Client: What is the target?

Consultant: It is the manganese transport regulator from Bacillota, possibly just one domain of it. Its sequence is: MEKKKGFYTLKGYQKGEPESMTASMEDYLEMICRLLLSEEVVRVSQLALMLHVQPSSASKMVKNLKDDGYLLSERYGYIRLTDKGKHAGDYLLFRHDILNRFLCLINQSEDELEQVEKIEHFINKETVYNIEKFLEQHEK

Client: The binder is a nanobody, which starts as: DVQLVESGGGLVQPGGSLRLSCAASESISSFHFMAWYRQGPGEQRELVAVITSSGRTNYADSVKGRFTISRDNAKNMVYLLMSNLRPEDTAVYYCNRLWWGPWGQGTQVTVSS

This is the structural model for those sequences.
Amino acid sequence: MEKKKGFYTLKGYQKGEPESMTASMEDYLEMICRLLLSEEVVRVSQLALMLHVQPSSASKMVKNLKDDGYLLSERYGYIRLTDKGKHAGDYLLFRHDILNRFLCLINQSEDELEQVEKIEHFINKETVYNIEKFLEQHEK
Amino acid sequence: DVQLVESGGGLVQPGGSLRLSCAASESISSFHFMAWYRQGPGEQRELVAVITSSGRTNYADSVKGRFTISRDNAKNMVYLLMSNLRPEDTAVYYCNRLWWGPWGQGTQVTVSS
Repeated sequence: MEKKKGFYTLKGYQKGEPESMTASMEDYLEMICRLLLSEEVVRVSQLALMLHVQPSSASKMVKNLKDDGYLLSERYGYIRLTDKGKHAGDYLLFRHDILNRFLCLINQSEDELEQVEKIEHFINKETVYNIEKFLEQHEK
Repeated sequence: DVQLVESGGGLVQPGGSLRLSCAASESISSFHFMAWYRQGPGEQRELVAVITSSGRTNYADSVKGRFTISRDNAKNMVYLLMSNLRPEDTAVYYCNRLWWGPWGQGTQVTVSS
């Protein structure tokens, strides 16, 4: 059988990839999208509470997301999504749902949300869509 | 933002049916989630039904078995077929992507004898 060569580190693989959102940025954007399902506006203080982070950390991340074009801020600390943010959020919520359903199927469980949170940032889009196809074939 | 125009509402008797339509100003094929929301008198807007780009659906418990969401990506349309309507279904119905954003005018559904 073939010999395995050494394997690259995560940093090695990332050298050849386009720039993308960090895992922390994805968590923030995902939380913003979830809050917007039931709220008209989202505040930075609300994000800090829900994400269990300090307000200063939430403010810094919101600024980074604004600088990258995912968010707009309005008066009084309100946060809104741009079109870019809406497209990204649409995918992130979809990925989270697909991965939870997949893990629940293979583990025969009702809820795998904690494991999804740990791994979802490292699963590329192609894999997520292939998992969706798998689920369509194996779920009733 | 994409413009979404809701239509098909009206006055209907309890037990009746209506089909709501939502016309999008641009392609919806890349949107993983499309949804119908409703807002009754004096109530907060609530999520009623969701459909994914692959056609998988999810419904609020209050409408399961009575409402059917569908989408036609080729025509840029989303539909809500409502059957066995009840007075508590009276609301303005809105089509949107899966989050709070700019809302259209909606379409009024009134269920009354």

Where does it sit?

Consultant: Mainly against the target's helical stretch from Asp83 to Arg101, with Leu36, Leu37 and Tyr129 nearby. Numbering runs sequentially along each chain and follows no antibody scheme. Every structure and outcome here is a model's prediction, plausible but untested by experiment. Each step is compared with the parent sequence, the best design so far, and only favored mutations carry forward.

Client: The first step puts serine in place of Pro102, in the binder's CDR3. What happens?

Consultant: The proline only grazes the target's Arg80 and Lys86. Serine is disfavored by the calculation, and the model no longer places the nanobody with confidence. Such light contacts explain little, but proline's ring restricts the backbone and may hold the loop in shape.

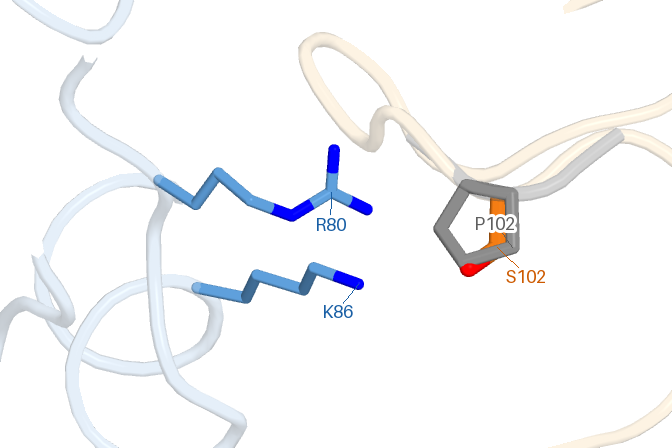
Serine in place of Pro102, overlaid on the parent's pose near Arg80 and Lys86, with the old side chain gray, the new one orange and target residues blue. In every panel, a dashed line is a polar contact in that particular model; the text counts only contacts that most of the models share.

Client: What about leucine in place of Phe33, in CDR1, together with methionine in place of Pro102?

Consultant: Phe33 rests against the target's Leu93 and Phe94, and its backbone hydrogen-bonds to Asp90. Pro102 has its light contacts. The calculation strongly disfavors the pair, and no reliable pose emerges. Losing either the aromatic ring or the proline's stiffness could be responsible.

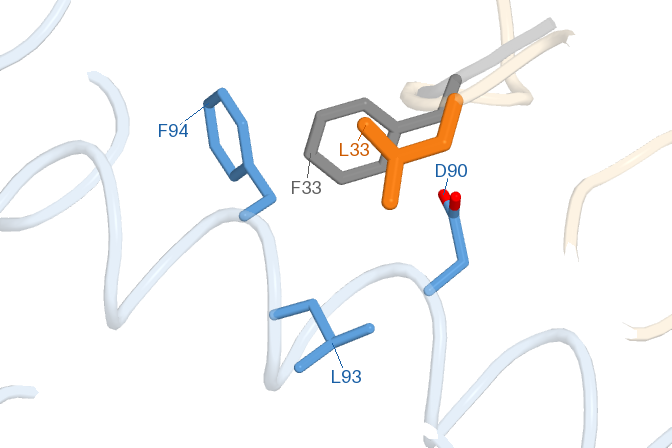
Leucine in place of Phe33, with the target's Asp90, Leu93 and Phe94.

Client: And aspartate in place of His32, with glutamine in place of Arg97?

Consultant: His32, in CDR1, lies against the target's Asp90, Phe94 and Tyr129, hydrogen-bonding to Tyr129 and, through its backbone, to Asp90. The binder's Arg97, in CDR3, leans on the target's Lys86. This step is heavily disfavored, leaving the placement uncertain. A negative charge beside Asp90 is a plausible cause, though the two mutations cannot be separated.

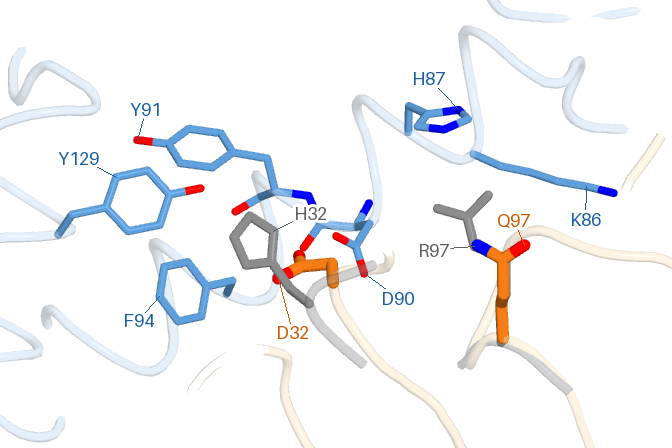
Aspartate in place of His32 and glutamine in place of Arg97, overlaid on the parent's pose near the target's Lys86, Asp90, Phe94 and Tyr129.

Client: How does tryptophan in place of His32 fare?

Consultant: It replaces the same ring among the target's Asp90, Phe94 and Tyr129. The calculation disfavors it by a wide margin and finds no dependable arrangement. Tryptophan is also aromatic and can donate a hydrogen bond, but it is probably too bulky for this spot.

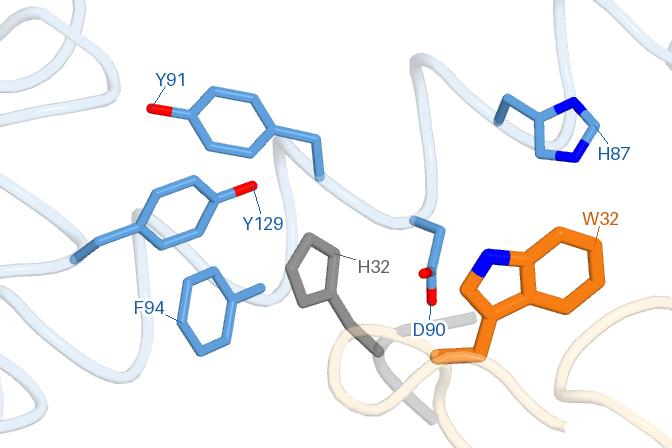
Tryptophan in place of His32, with the target's His87, Asp90, Tyr91, Phe94 and Tyr129.

Client: Suppose arginine goes in place of Pro102.

Consultant: Again the binder gives up a proline that brushes the target's Arg80 and Lys86. The mutation is disfavored, and the pose becomes doubtful. Charge repulsion could contribute, but neutral serine also loses ground, so backbone shape is the likelier shared explanation.

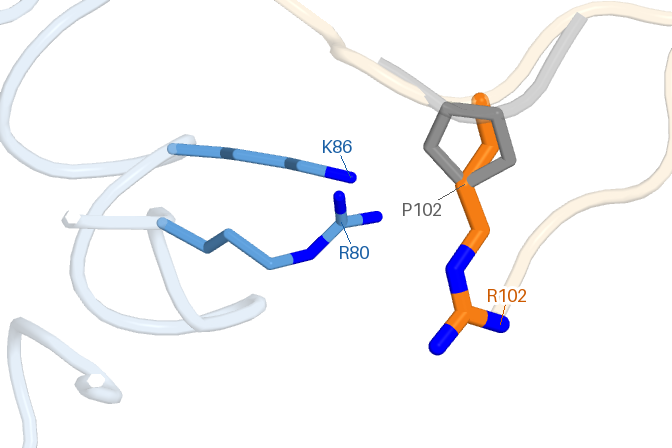
Arginine in place of Pro102, overlaid on the parent's pose near the target's Arg80 and Lys86.

Client: What of leucine in place of Arg97 and arginine in place of Gly101, both in CDR3?

Consultant: Arg97 touches the target's Lys86, while Gly101 has no lasting contact. The calculation favors this pair, which becomes the parent sequence. Leu97 makes no consistent contact. The binder's new Arg101 forms a salt bridge with the target's Glu40 and hydrogen-bonds to the backbone of Leu36 and Glu39, while its own backbone bonds to Lys86. Moving a positive charge away from a lysine and toward a glutamate makes chemical sense, although neither mutation is tested alone.

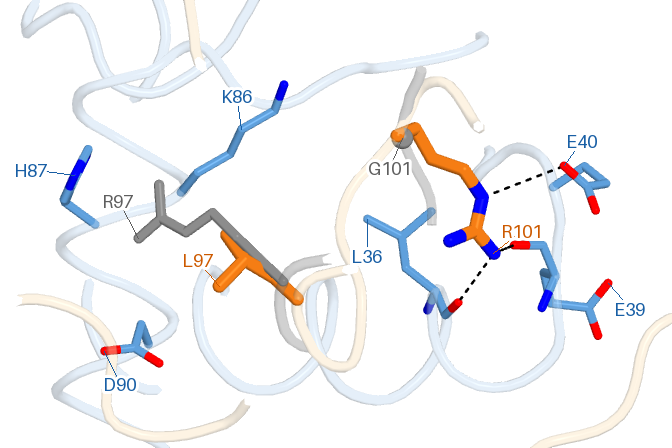
Leucine in place of Arg97 and arginine in place of Gly101, with target residues including Leu36, Glu39, Glu40 and Lys86.

Client: Next is arginine in place of Phe33.

Consultant: That removes the ring lying on the target's Leu93 and Phe94. It is sharply disfavored by the calculation, with no trustworthy pose. Although acidic residues are near, a flexible, charged side chain is probably a poor cover for this hydrophobic patch.

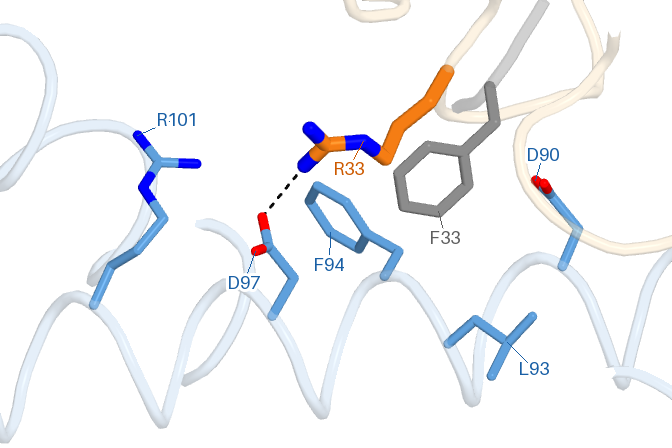
Arginine in place of Phe33, with the target's Asp90, Leu93, Phe94, Asp97 and Arg101.

Client: And glycine in place of Trp100, in CDR3?

Consultant: Trp100 begins by the target's Leu36, Glu39 and Glu40, but in the current parent it rests against Lys86. Glycine is strongly favored and joins the parent sequence. It has no persistent contact itself. Elsewhere, the binder's Arg56 gains a salt bridge with the target's Glu139, and the binder's Arg101 gains a hydrogen bond to the backbone of Glu40. Shedding the bulky ring may let the nanobody settle more comfortably.

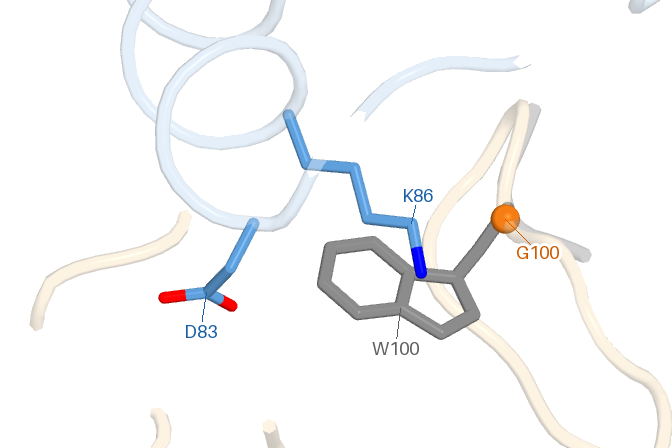
Glycine in place of Trp100, with the target's Asp83 and Lys86.

Client: What comes of asparagine in place of His32, plus glutamine in place of Arg56, in CDR2?

Consultant: His32 still sits among the target's Asp90, Phe94 and Tyr129. Arg56 pairs with Glu139 and lies against the target's Arg101, despite their like charges. The calculation disfavors the combination. Asn32 hydrogen-bonds to Asp90 and touches Phe94, but loses Tyr129. Gln56 hydrogen-bonds to the target's Arg101, but the salt bridge is gone. Either loss might outweigh the relief from repulsion.

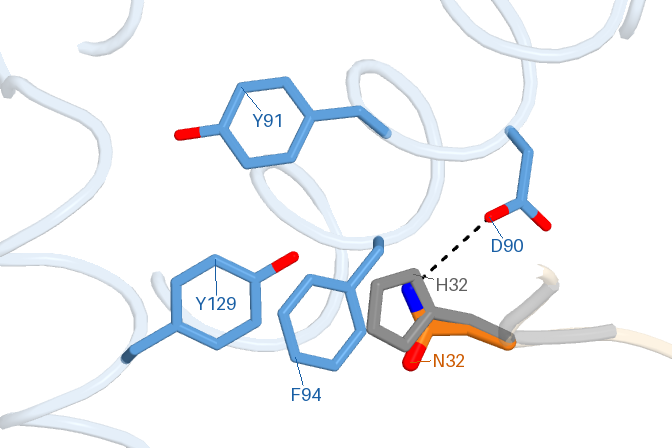
Asparagine in place of His32, with the target's Asp90, Tyr91, Phe94 and Tyr129.

Client: How about serine in place of Thr52, also in CDR2?

Consultant: Thr52 makes no regular contact with the target. The calculation is essentially indifferent, so the parent sequence stays. Serine makes none either, and the missing methyl group presumably matters little there.

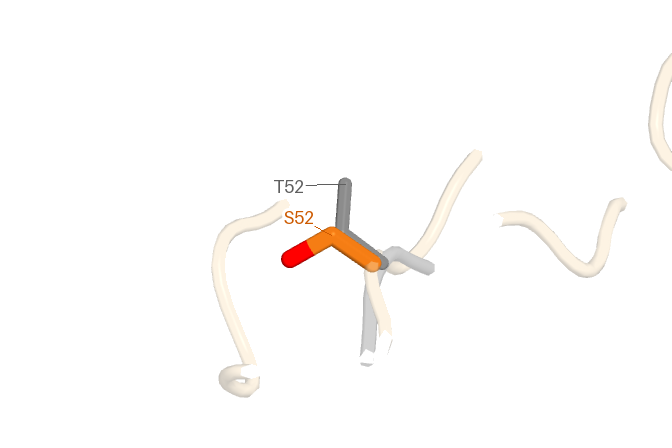
Serine in place of Thr52, with no target residue close enough to draw.

Client: What does methionine in place of Leu98, in CDR3, do?

Consultant: Leu98 nestles against the target's Leu37. Methionine is strongly disfavored, even though it still meets Leu37. The contacts do not explain the drop; perhaps an unbranched, more flexible chain fits less snugly.

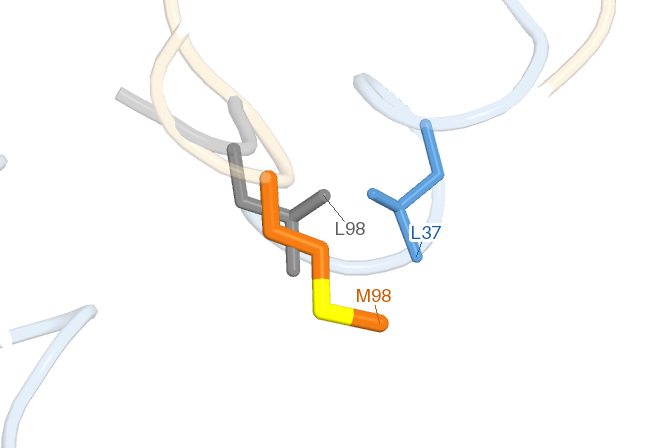
Methionine in place of Leu98, with the target's Leu37.

Client: And valine in place of Leu98?

Consultant: The same contact with the target's Leu37 is at stake. The calculation heavily disfavors valine, which only just reaches that residue. Together with methionine, this suggests that the position needs leucine's length and shape, beyond being hydrophobic.

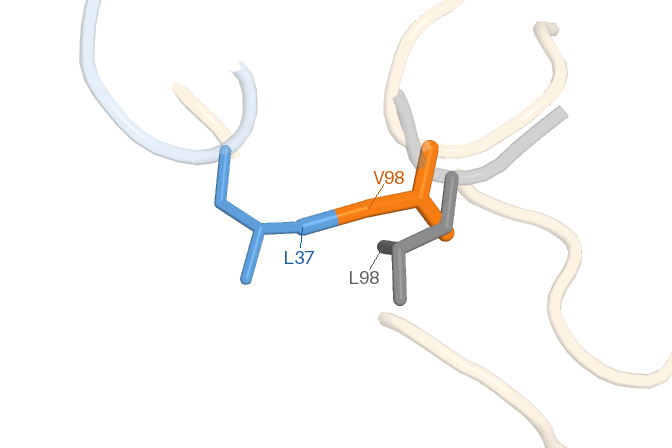
Valine in place of Leu98, with the target's Leu37.

Client: What about tyrosine in place of Phe33, with glycine in place of Leu97?

Consultant: Phe33 covers the target's Leu93 and Phe94 and bonds through its backbone to Asp90. In this parent, Leu97 touches the target's Lys86. The pair is favored by the calculation and carries forward. Tyr33 keeps the phenylalanine's contacts and adds a hydrogen bond to the backbone of Leu93, while Gly97 has no stable contact.

The binder's His32 gains a further hydrogen bond to Asp90 and contact with Tyr91, and Leu98 reaches Leu93. The binder's Trp99, however, loses the target's Cys33, Leu81 and Gly89. Keeping the ring while adding a hydroxyl may help, but so may the room that glycine leaves.

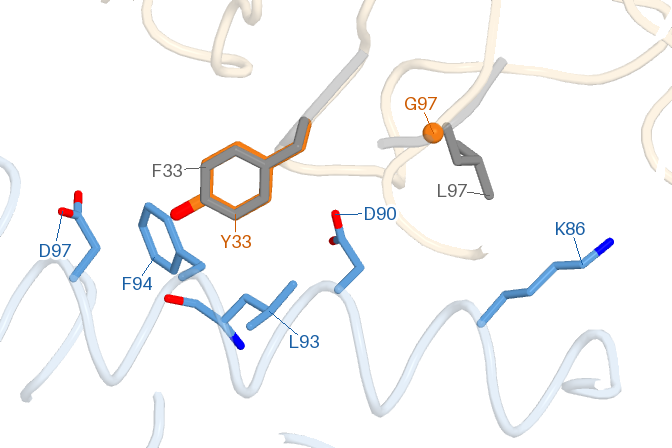
Tyrosine in place of Phe33 and glycine in place of Leu97, with the target's Lys86, Asp90, Leu93, Phe94 and Asp97.

Client: Then valine in place of His32?

Consultant: His32 now hydrogen-bonds to the target's Asp90 and Tyr129 and also lies against Tyr91 and Phe94. Valine is disfavored by a large margin, and the model cannot settle on a pose. Its side chain offers neither a ring nor hydrogen bonds. Across the replacements here, histidine's mix of modest size, flatness and polarity appears to be what counts.

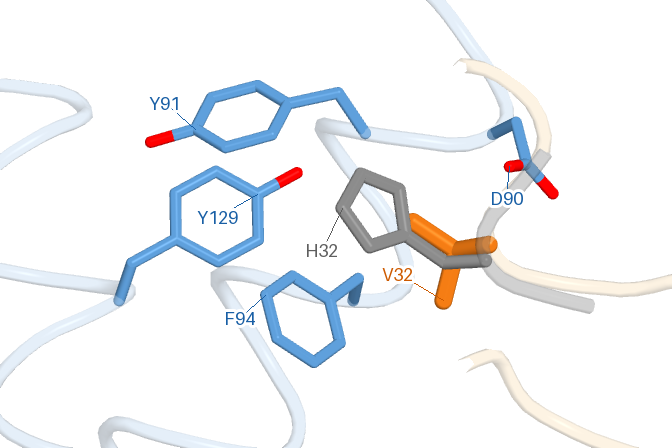
Valine in place of His32, with the target's Asp90, Tyr91, Phe94 and Tyr129.

Client: And glycine in place of Arg56, with threonine in place of Gly100?

Consultant: Arg56 bridges to the target's Glu139 and lies along the target's Arg101, while Gly100 skims Leu36. The calculation strongly disfavors this step. Gly56 loses hold of the target, and Thr100 just brushes Lys86. Trp99 regains Leu81, but Tyr33 loses its bond to the backbone of Leu93, and the binder's Arg101 loses the target's Glu74 and Arg80, its partners in this parent. The missing salt bridges, renewed bulk at position 100, or both could be to blame.

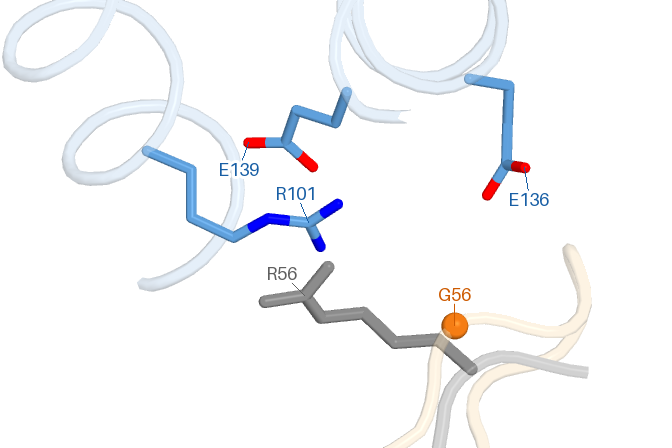
Glycine in place of Arg56, with the target's Arg101, Glu136 and Glu139.

Client: Which design is best overall?

Consultant: The one with tyrosine in place of Phe33, glycine in place of both Arg97 and Trp100, and arginine in place of Gly101. The calculation favors it far above the start and is confident of its interface. Its sequence is: DVQLVESGGGLVQPGGSLRLSCAASESISSFHYMAWYRQGPGEQRELVAVITSSGRTNYADSVKGRFTISRDNAKNMVYLLMSNLRPEDTAVYYCNGLWGRPWGQGTQVTVSS

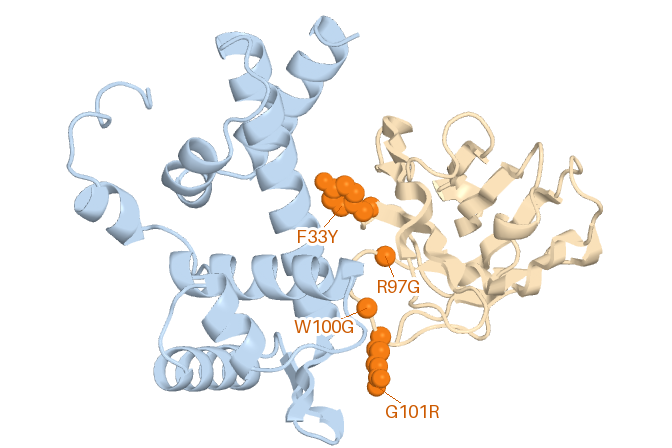
The whole final complex, with the target pale blue, the binder pale orange and side chains that differ from the start as orange spheres.

Client: So what does this target want from a binder?

Consultant: The predictions favor a CDR1 fitted closely around the target's Asp90, Leu93, Phe94 and Tyr129, with histidine at binder position 32 and an aromatic ring at 33, tyrosine in the best design. The binder's Phe31 adds contact with Lys86, His87 and Asp90. In CDR3, they favor leucine at 98 against the target's Leu37 and Leu93, glycine at 100 and proline at 102, while position 97 can do without a side chain.

Binder arginines supply the modelled salt bridges: Arg56 with Glu139, framework Arg45 with Glu40, and Arg101 with Glu74, though that last pairing shifts between designs. The predictions argue against replacing His32, Leu98 or Pro102, putting a charge at 33, or returning bulk to 100. Removing Arg56 also looks unwise, although it is only ever changed alongside another mutation.